# Designing an antibody Fv against human RBM12

The target is a domain of human RNA-binding protein 12 (RBM12). The site consists mainly of strands and their adjoining loops, with aromatic side chains set among basic and polar ones.

Target sequence: FCVYLKGLPFEAENKHVIDFFKKLDIVEDSIYIAYGPNGKATGEGFVEFRNEADYKAALCRHKQYMGNRFIQVHPITK

Starting Fv: VH: QVQLVQSGAEVKKPGASVKVSCKASGYTFTSYYMNWVRQAPRQGLEWMGMINPDEGETRLNQKFKDRVTMTRDTSTSTVYMELSSLRSEDTAVYYCARSYWDTGSYYFDYWGQGTLVTVSS VL: DIVMTQTPLSLSVTPGQPASISCRSSESLLYTDGETYFYWYLHKPGQPPQLLIYEVSNRFSGVPDRFSGSGSGTDFTLKISRVEAEDVGVYYCMQSIELPYTFGGGTKVEIK

Predicted starting complex, target first:
């Protein structure tokens, strides 16, 4: 039960992903944030959920805010 | 049929608080953010913040963070904005406005009629 | 905060003549979904603000086709091809790409 994240802030860290999905049972070790050559987030990432109910709830957070910008949450196969 | 109806005008003294209500009807209340926007006399529009009525989470303009509280009552489909420690520059018309959510858009599609708050000594 | 700068501050227009309003943002309003989070509102006297244009160029329901929006990135324009008496009011640009949402300072449109 994985989601693909787009639009992450340059300063995004695992703690921001955890807070964005607060109240959902995420697999914290699964959090991946893509970083560019300058050491800043490229805006992409993914995270896994432990059950289907929380995965569906995570998809409903599409276009909700991380910090001052909203982010995209997309379903991912595999 | 979407309708946002606000509470009536208020006159307050400096240092007091005001609480403005916005009753929503004609749509699923919990599915859309509700925003507060104000306009002082001879000035432009200023966004104060928004509330997710489903969970009650708020996102506040830092300019107002210490003085603004936004709440909602899902049983009456009503949002509230409370502004404390009022000053004369808080004299304004206060609007509630619904965020339209679409796969590609966030904008204010429906607005309340506005509530005049006058702060005078 | 993203600063939205409108020009002019006011316009006095002969009925039936065109009008043009500019708005510039301090940062790009193009988001990673390919959309530009830029809007025009009209605040008529005695009424709440109303949406005219969403996402740069799309007319909201019921908005006459004499209103058109254009622009990209940081530079945007609202055009009224023939100004009518009902178009009087203050026009505001707005961005919703980043919190806080911010408006331009407004452009008052009047009839000569």
């Amino acid at each position: 039960f994985c989601v693909y994240l787009k639009g992450l802030p340059f300063e995004a860290e695992n703690k921001h992903v955890i807070d964005f999905f607060k109240k959902l049972d995420i697999v914290e070790d699964s959090i991946y944030i893509a970083y560019g050559p300058n050491g800043k987030a490229t805006g992409e990432g993914f995270v896994e959920f432990r059950n289907e109910a929380d995965y569906k709830a995570a998809l409903c957070r599409h276009k909700q805010y991380m910090g001052n910008r909203f982010i995209q949450v997309h379903p991912i196969t595999k | 049929q979407v309708q946002l109806v606000q509470s009536g005008a208020e006159v307050k003294k400096p240092g007091a608080s005001v609480k403005v209500s916005c009753k929503a009807s004609g749509y699923t209340f919990t599915s859309y953010y509700m925003n507060w926007v104000r306009q002082a006399p001879r000035q432009g529009l200023e966004w104060m913040g928004m509330i997710n009525p489903d969970e009650g989470e708020t996102r506040l303009n830092q300019k107002f963070k210490d003085r603004v509280t936004m709440t909602r009552d899902t049983s009456t489909s009503t949002v509230y904005m409370e502004l404390s420690s009022l000053r004369s520059e808080d004299t304004a018309v206060y609007y509630c406005a619904r965020s339209y959510w679409d796969t590609g858009s966030y904008y204010f599609d429906y607005w309340g009629q506005g509530t005049l708050v006058t702060v005078s000594s | 905060d993203i600063v939205m700068t409108q020009t002019p501050l006011s316009l006095s227009v002969t009925p039936g003549q065109p009008a043009s309003i500019s708005c510039r943002s301090s940062e790009s309003l193009l988001y990673t979904d390919g959309e530009t989070y830029f809007y025009w509102y009209l605040h008529k006297p005695g009424q709440p603000p109303q949406l005219l244009i969403y996402e740069v160029s799309n007319r909201f329901s019921g908005v006459p086709d004499r209103f058109s929006g254009s622009g990209s990135g940081t530079d945007f324009t609202l055009k009224i091809s023939r100004v009518e008496a009902e178009d009087v009011g203050v026009y505001y640009c707005m961005q919703s790409i980043e919190l806080p949402y911010t408006f331009g300072g407004g452009t008052k449109v009047e009839i000569k």

All structures and binding outcomes here are computed, not measured. Numbering is sequential along each chain; antibody residues are marked heavy or light, and unmarked residues belong to the target.

Initially, heavy Met50, Arg59 and Tyr106 and light Leu99 surround target Tyr65. Light Tyr31, light Tyr37 and heavy Tyr106 lie against Phe70.

## CDR-L3 and the heavy-chain periphery

The first candidate, light Glu98→Gln + Tyr101→Trp, is predicted to be neutral and is not kept. Glutamine lacks the charge for the salt bridge to Arg69, and tryptophan replaces a hydrogen-bonding partner of Tyr65. The new complex is too uncertain to show why these changes cost so little.

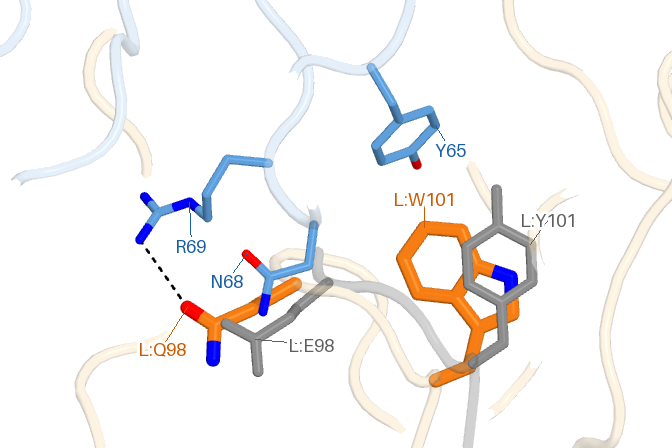
Light Glu98→Gln + Tyr101→Trp beside Tyr65, Asn68 and Arg69, with old side chains gray, new ones orange and target residues blue. These views use one predicted model apiece and draw its polar contacts as dashes; only those that persist from model to model count as bonds in the text.

Heavy Asp54→Ser + Ser99→Asp scores below the starting design. Neither original residue holds a steady target contact, and the mutant cannot be placed reliably. A new charge at the base of CDR-H3 may disturb that loop, though this pair does not isolate the cause.

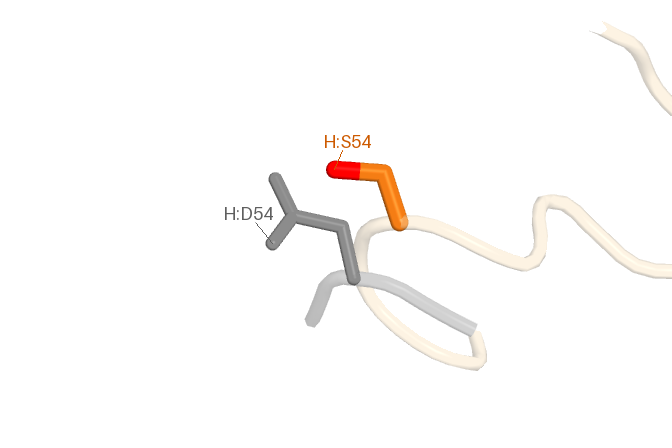
Heavy Asp54→Ser, with no target residue close enough to draw.

Heavy Asp54→Ser + Tyr100→Gly is predicted to improve binding and becomes the best design so far. Neither position engages the target before or after, but neighboring heavy Trp101 now rests against Gln64. Glycine may let the loop settle differently, although the gain belongs to both mutations together.

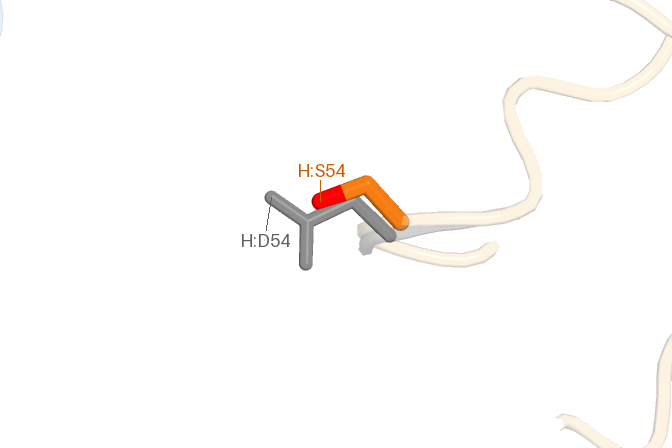
The surroundings of heavy Asp54→Ser, with no target residue in range.

Light Leu99→Ser is predicted to impair binding severely. The leucine fits against Tyr65 and Asn68, and its backbone hydrogen-bonds to that of Asn68. With serine, no dependable binding geometry emerges. Since serine could make the same backbone bond, lost hydrophobic packing is the likelier cause.

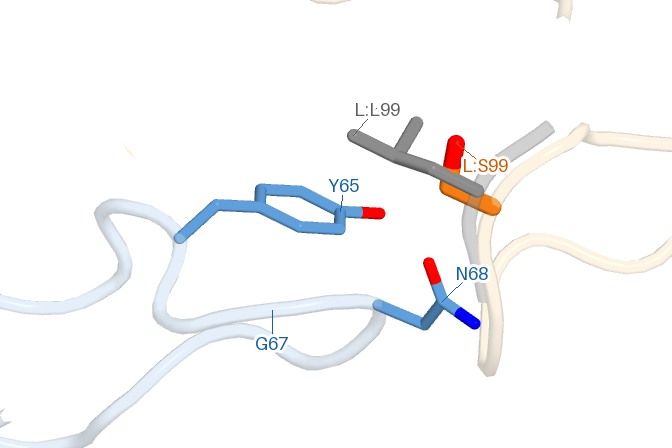
Light Leu99→Ser beside Tyr65, Gly67 and Asn68.

## The heavy-chain loops around Gln64

Heavy Asn35→His + Gly100→Tyr probably underperforms the best design so far in silico and is set aside. Neither position makes a lasting target contact, but heavy Trp101 loses its packing against Gln64 as the tyrosine returns. This suggests an indirect effect on the loop, to which the histidine may contribute.

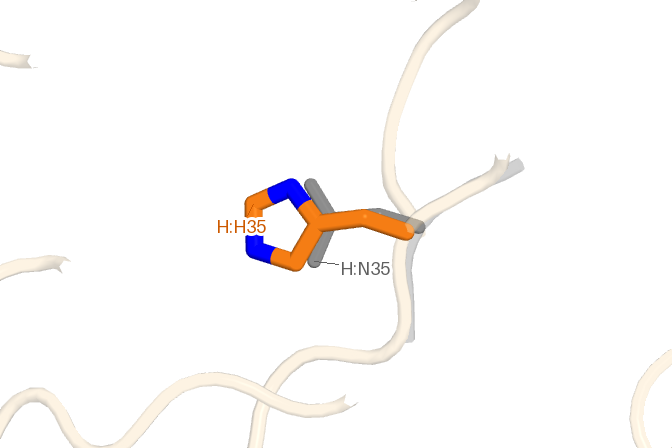
Heavy Asn35→His, with no target residue near enough to show.

For heavy Asn52→Gln + Gly100→Thr, the prediction is essentially unchanged, and the pair is not adopted. The new glutamine grazes Gln64, while heavy Trp101 again loses its packing there. Small opposing effects may cancel.

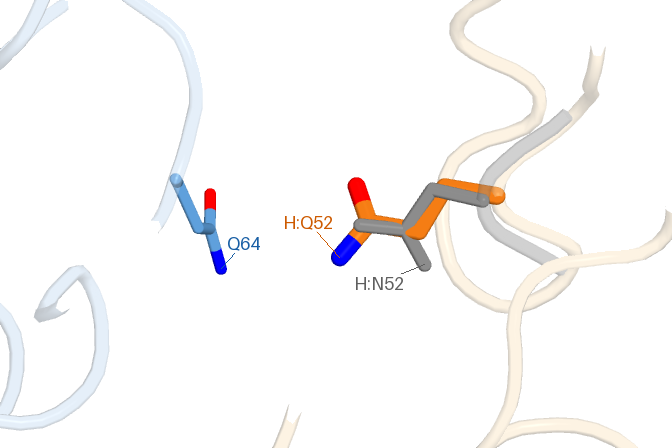
Heavy Asn52→Gln near Gln64.

Heavy Asn52→Gln + Ser105→Thr scores far above the best design so far and replaces it. Neither position contacts the target steadily, before or after. Elsewhere, heavy Trp101 gains backbone and side-chain hydrogen bonds to Gln64, light Thr32 settles against Lys6, and heavy Tyr106 gives up its packing on Lys63. The pair may reposition the loops to satisfy the Gln64 amide better, but neither mutation is tested alone.

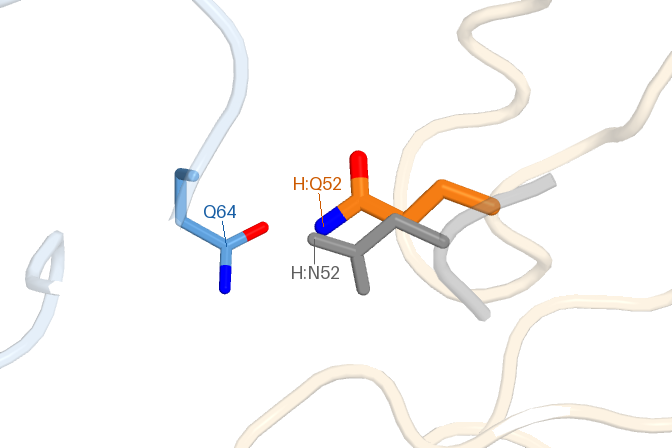
Heavy Asn52→Gln, shown with Gln64.

Heavy Trp101→Tyr is predicted to be slightly beneficial and is carried forward. Tyrosine preserves the backbone hydrogen bond and the packing with Gln64, while the tryptophan's side-chain bond disappears. That bond therefore seems dispensable, and the smaller ring may fit a little more easily.

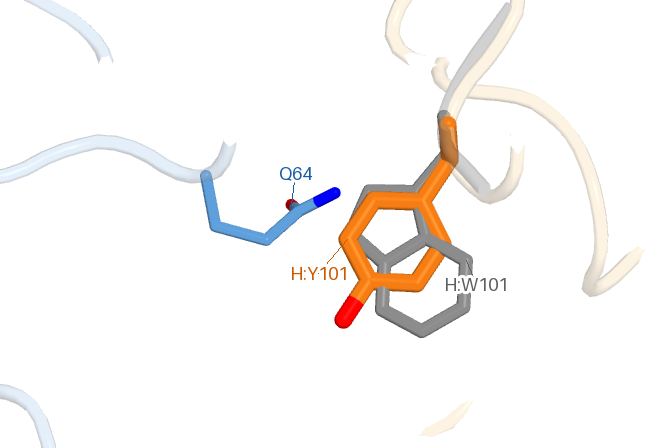
Heavy Trp101→Tyr against Gln64.

## CDR-L2 and the neighboring CDR-H3 loop

Light Glu55→Leu scores level with the best design so far, which stays in place. Neither side chain engages the target. Heavy Tyr33 gains a hydrogen bond to Gln64, heavy Glu57 a salt bridge to Lys22, and light Tyr101 packing against Tyr65, so added contacts need not mean better predicted binding.

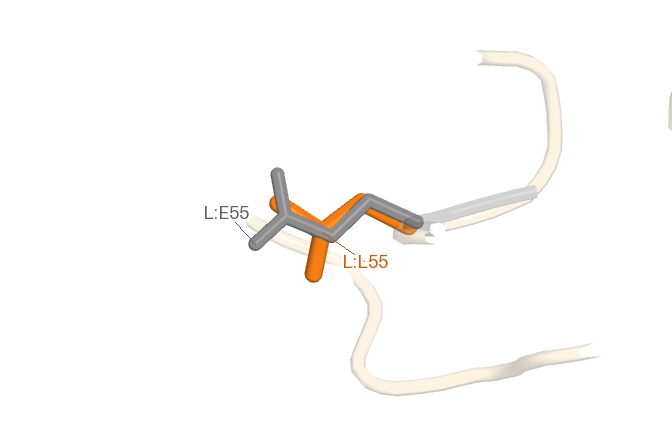
Light Glu55→Leu, with no target residue within drawing distance.

Light Val56→Gly is also predicted to be neutral and is not retained. The position has no steady target contact with or without its side chain, which fits the result.

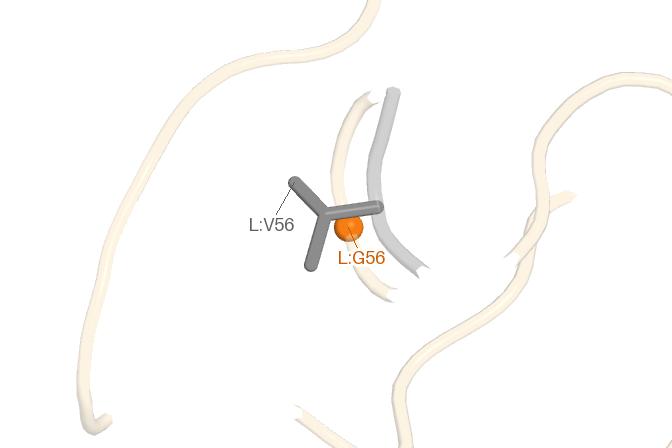
Light Val56→Gly, with no target residue nearby.

Combining light Glu55→Leu + Val56→Gly + Phe60→Ala makes no appreciable difference in silico, so the best design so far stands. All three positions remain outside the contact surface. Heavy Tyr101 loses its packing against Gln64, as does light Glu98 against Arg69, without an evident net cost.

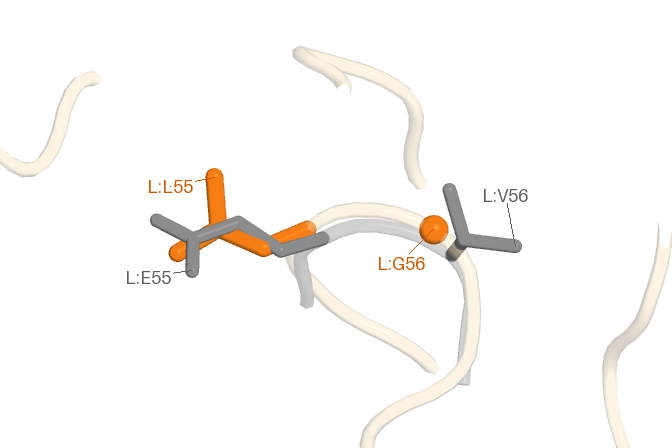
Light Glu55→Leu + Val56→Gly, with no target residue close enough to appear.

Heavy Thr105→Asp + light Glu55→Leu + light Val56→Gly is predicted to stabilize the complex slightly, and all three mutations are kept. None makes a steady target contact, and heavy Arg59 loses its hydrogen bond to the Tyr65 backbone, so the contacts do not explain the gain. Because the light mutations are neutral in earlier candidates, the aspartate may contribute, perhaps by complementing this basic site, but it is not tested alone.

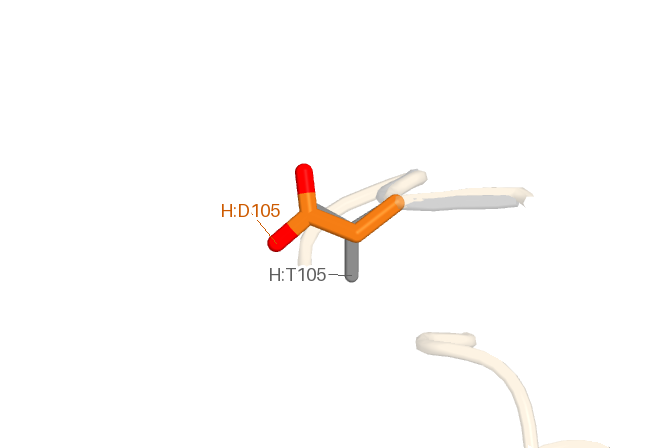
Heavy Thr105→Asp, with no target residue in range.

## The loops facing Arg69, Phe70 and Gln64

Light Glu98→Trp is predicted to be strongly deleterious. The glutamate lies against Arg69 and forms a salt bridge with it, whereas the tryptophan variant has no trustworthy placement. Glutamine here is neutral in the earlier paired candidate, so the bulk of tryptophan may matter more than the lost charge.

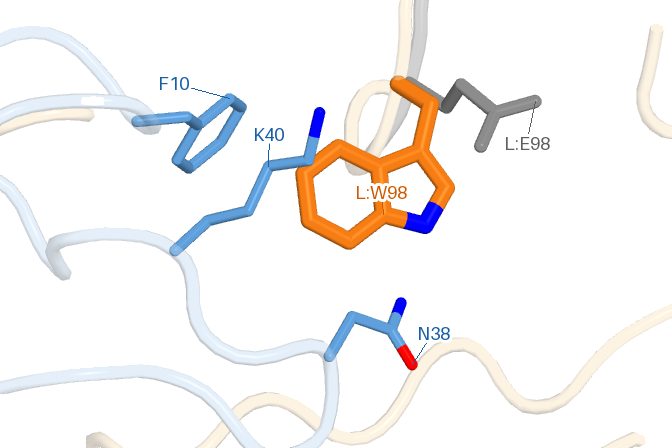
Light Glu98→Trp, with the old binder laid onto the new pose and Phe10, Asn38 and Lys40 drawn.

Light Asp33→Gln + Tyr37→Ile + Ile97→Gln scores far below the best design so far. Beforehand, light Asp33 only brushes Lys63 and Gln72, light Tyr37 hydrogen-bonds to Lys63 and lies against both it and Phe70, and light Ile97 rests on Arg69. The mutant's contacts cannot be assigned reliably. Losing the tyrosine's ring and hydroxyl, or the nonpolar surface beside Arg69, could each explain the drop.

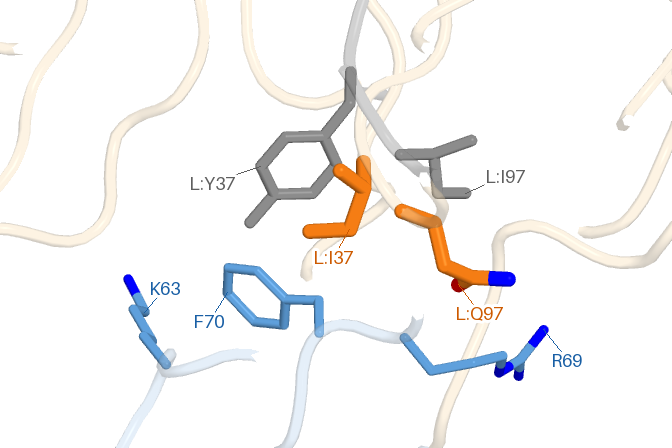
Light Tyr37→Ile + Ile97→Gln beside Lys63, Arg69 and Phe70.

Heavy Gly100→Arg + heavy Trp at position 101 (Tyr101→Trp) + light Phe60→Ala is predicted to be neutral and is not adopted. The tryptophan keeps the backbone bond and packing with Gln64, while the other two positions stay out of steady contact. Heavy Arg59 regains its bond to the Tyr65 backbone, and light Asp33 forms a salt bridge with Lys63. Arginine is tolerated in this combination, so heavy position 100 apparently need not be small.

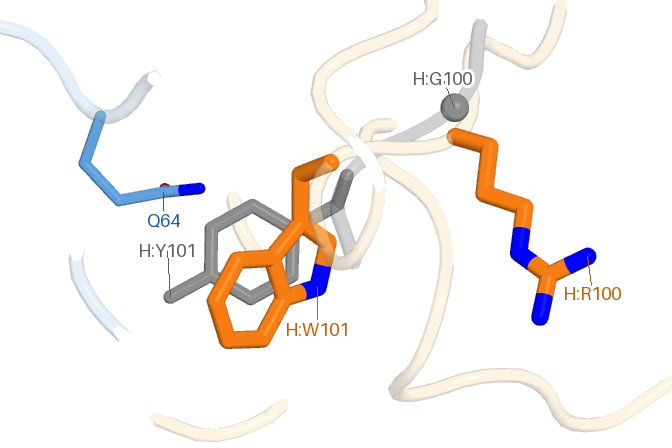
Heavy Gly100→Arg + Tyr101→Trp near Gln64.

## The whole interface

The best design overall carries heavy Asn52→Gln + Asp54→Ser + Tyr100→Gly + Trp101→Tyr + Ser105→Asp and light Glu55→Leu + Val56→Gly. It scores far above the start, and its interface is modelled with confidence.

Final Fv: VH: QVQLVQSGAEVKKPGASVKVSCKASGYTFTSYYMNWVRQAPRQGLEWMGMIQPSEGETRLNQKFKDRVTMTRDTSTSTVYMELSSLRSEDTAVYYCARSGYDTGDYYFDYWGQGTLVTVSS VL: DIVMTQTPLSLSVTPGQPASISCRSSESLLYTDGETYFYWYLHKPGQPPQLLIYLGSNRFSGVPDRFSGSGSGTDFTLKISRVEAEDVGVYYCMQSIELPYTFGGGTKVEIK

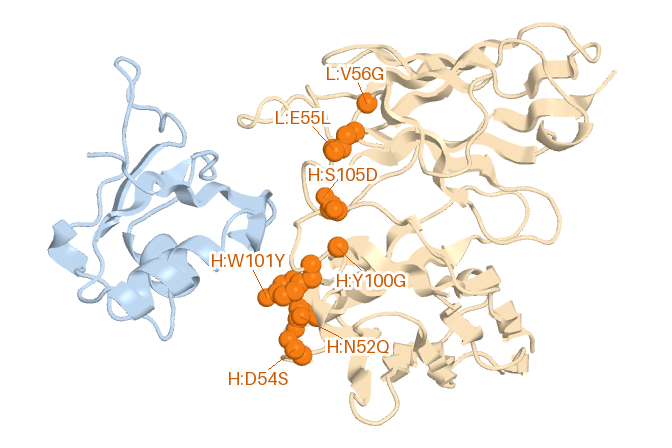
The final complex, with the target pale blue, the binder pale orange and side chains that differ from the start as orange spheres.

The predictions favor aromatic and hydrophobic side chains around Tyr65 and Phe70. Heavy Tyr106 spans both rings. Heavy Met50, heavy Arg59 and light Leu99 enclose Tyr65, and light Tyr101 hydrogen-bonds to it. Light Tyr31 and Tyr37 cover target Phe70, pairing ring packing with hydrogen bonds.

Around this core, they favor an aromatic residue at heavy position 101, with a backbone bond to Gln64, and nonpolar light Ile97 with acidic light Glu98 beside Arg69, although that charge may be dispensable. Small, polar light Thr32 meets Lys6 and Gln72, while heavy Gly104 offers a backbone bond to Lys63.

The changes to avoid are a small polar residue at light position 99, a bulky ring at light position 98, and joint replacement of light Asp33, Tyr37 and Ile97. The predictions instead favor preserving the light-chain contacts and varying the CDR-H2 and CDR-H3 residues just outside the interface, where the largest computed gains arise.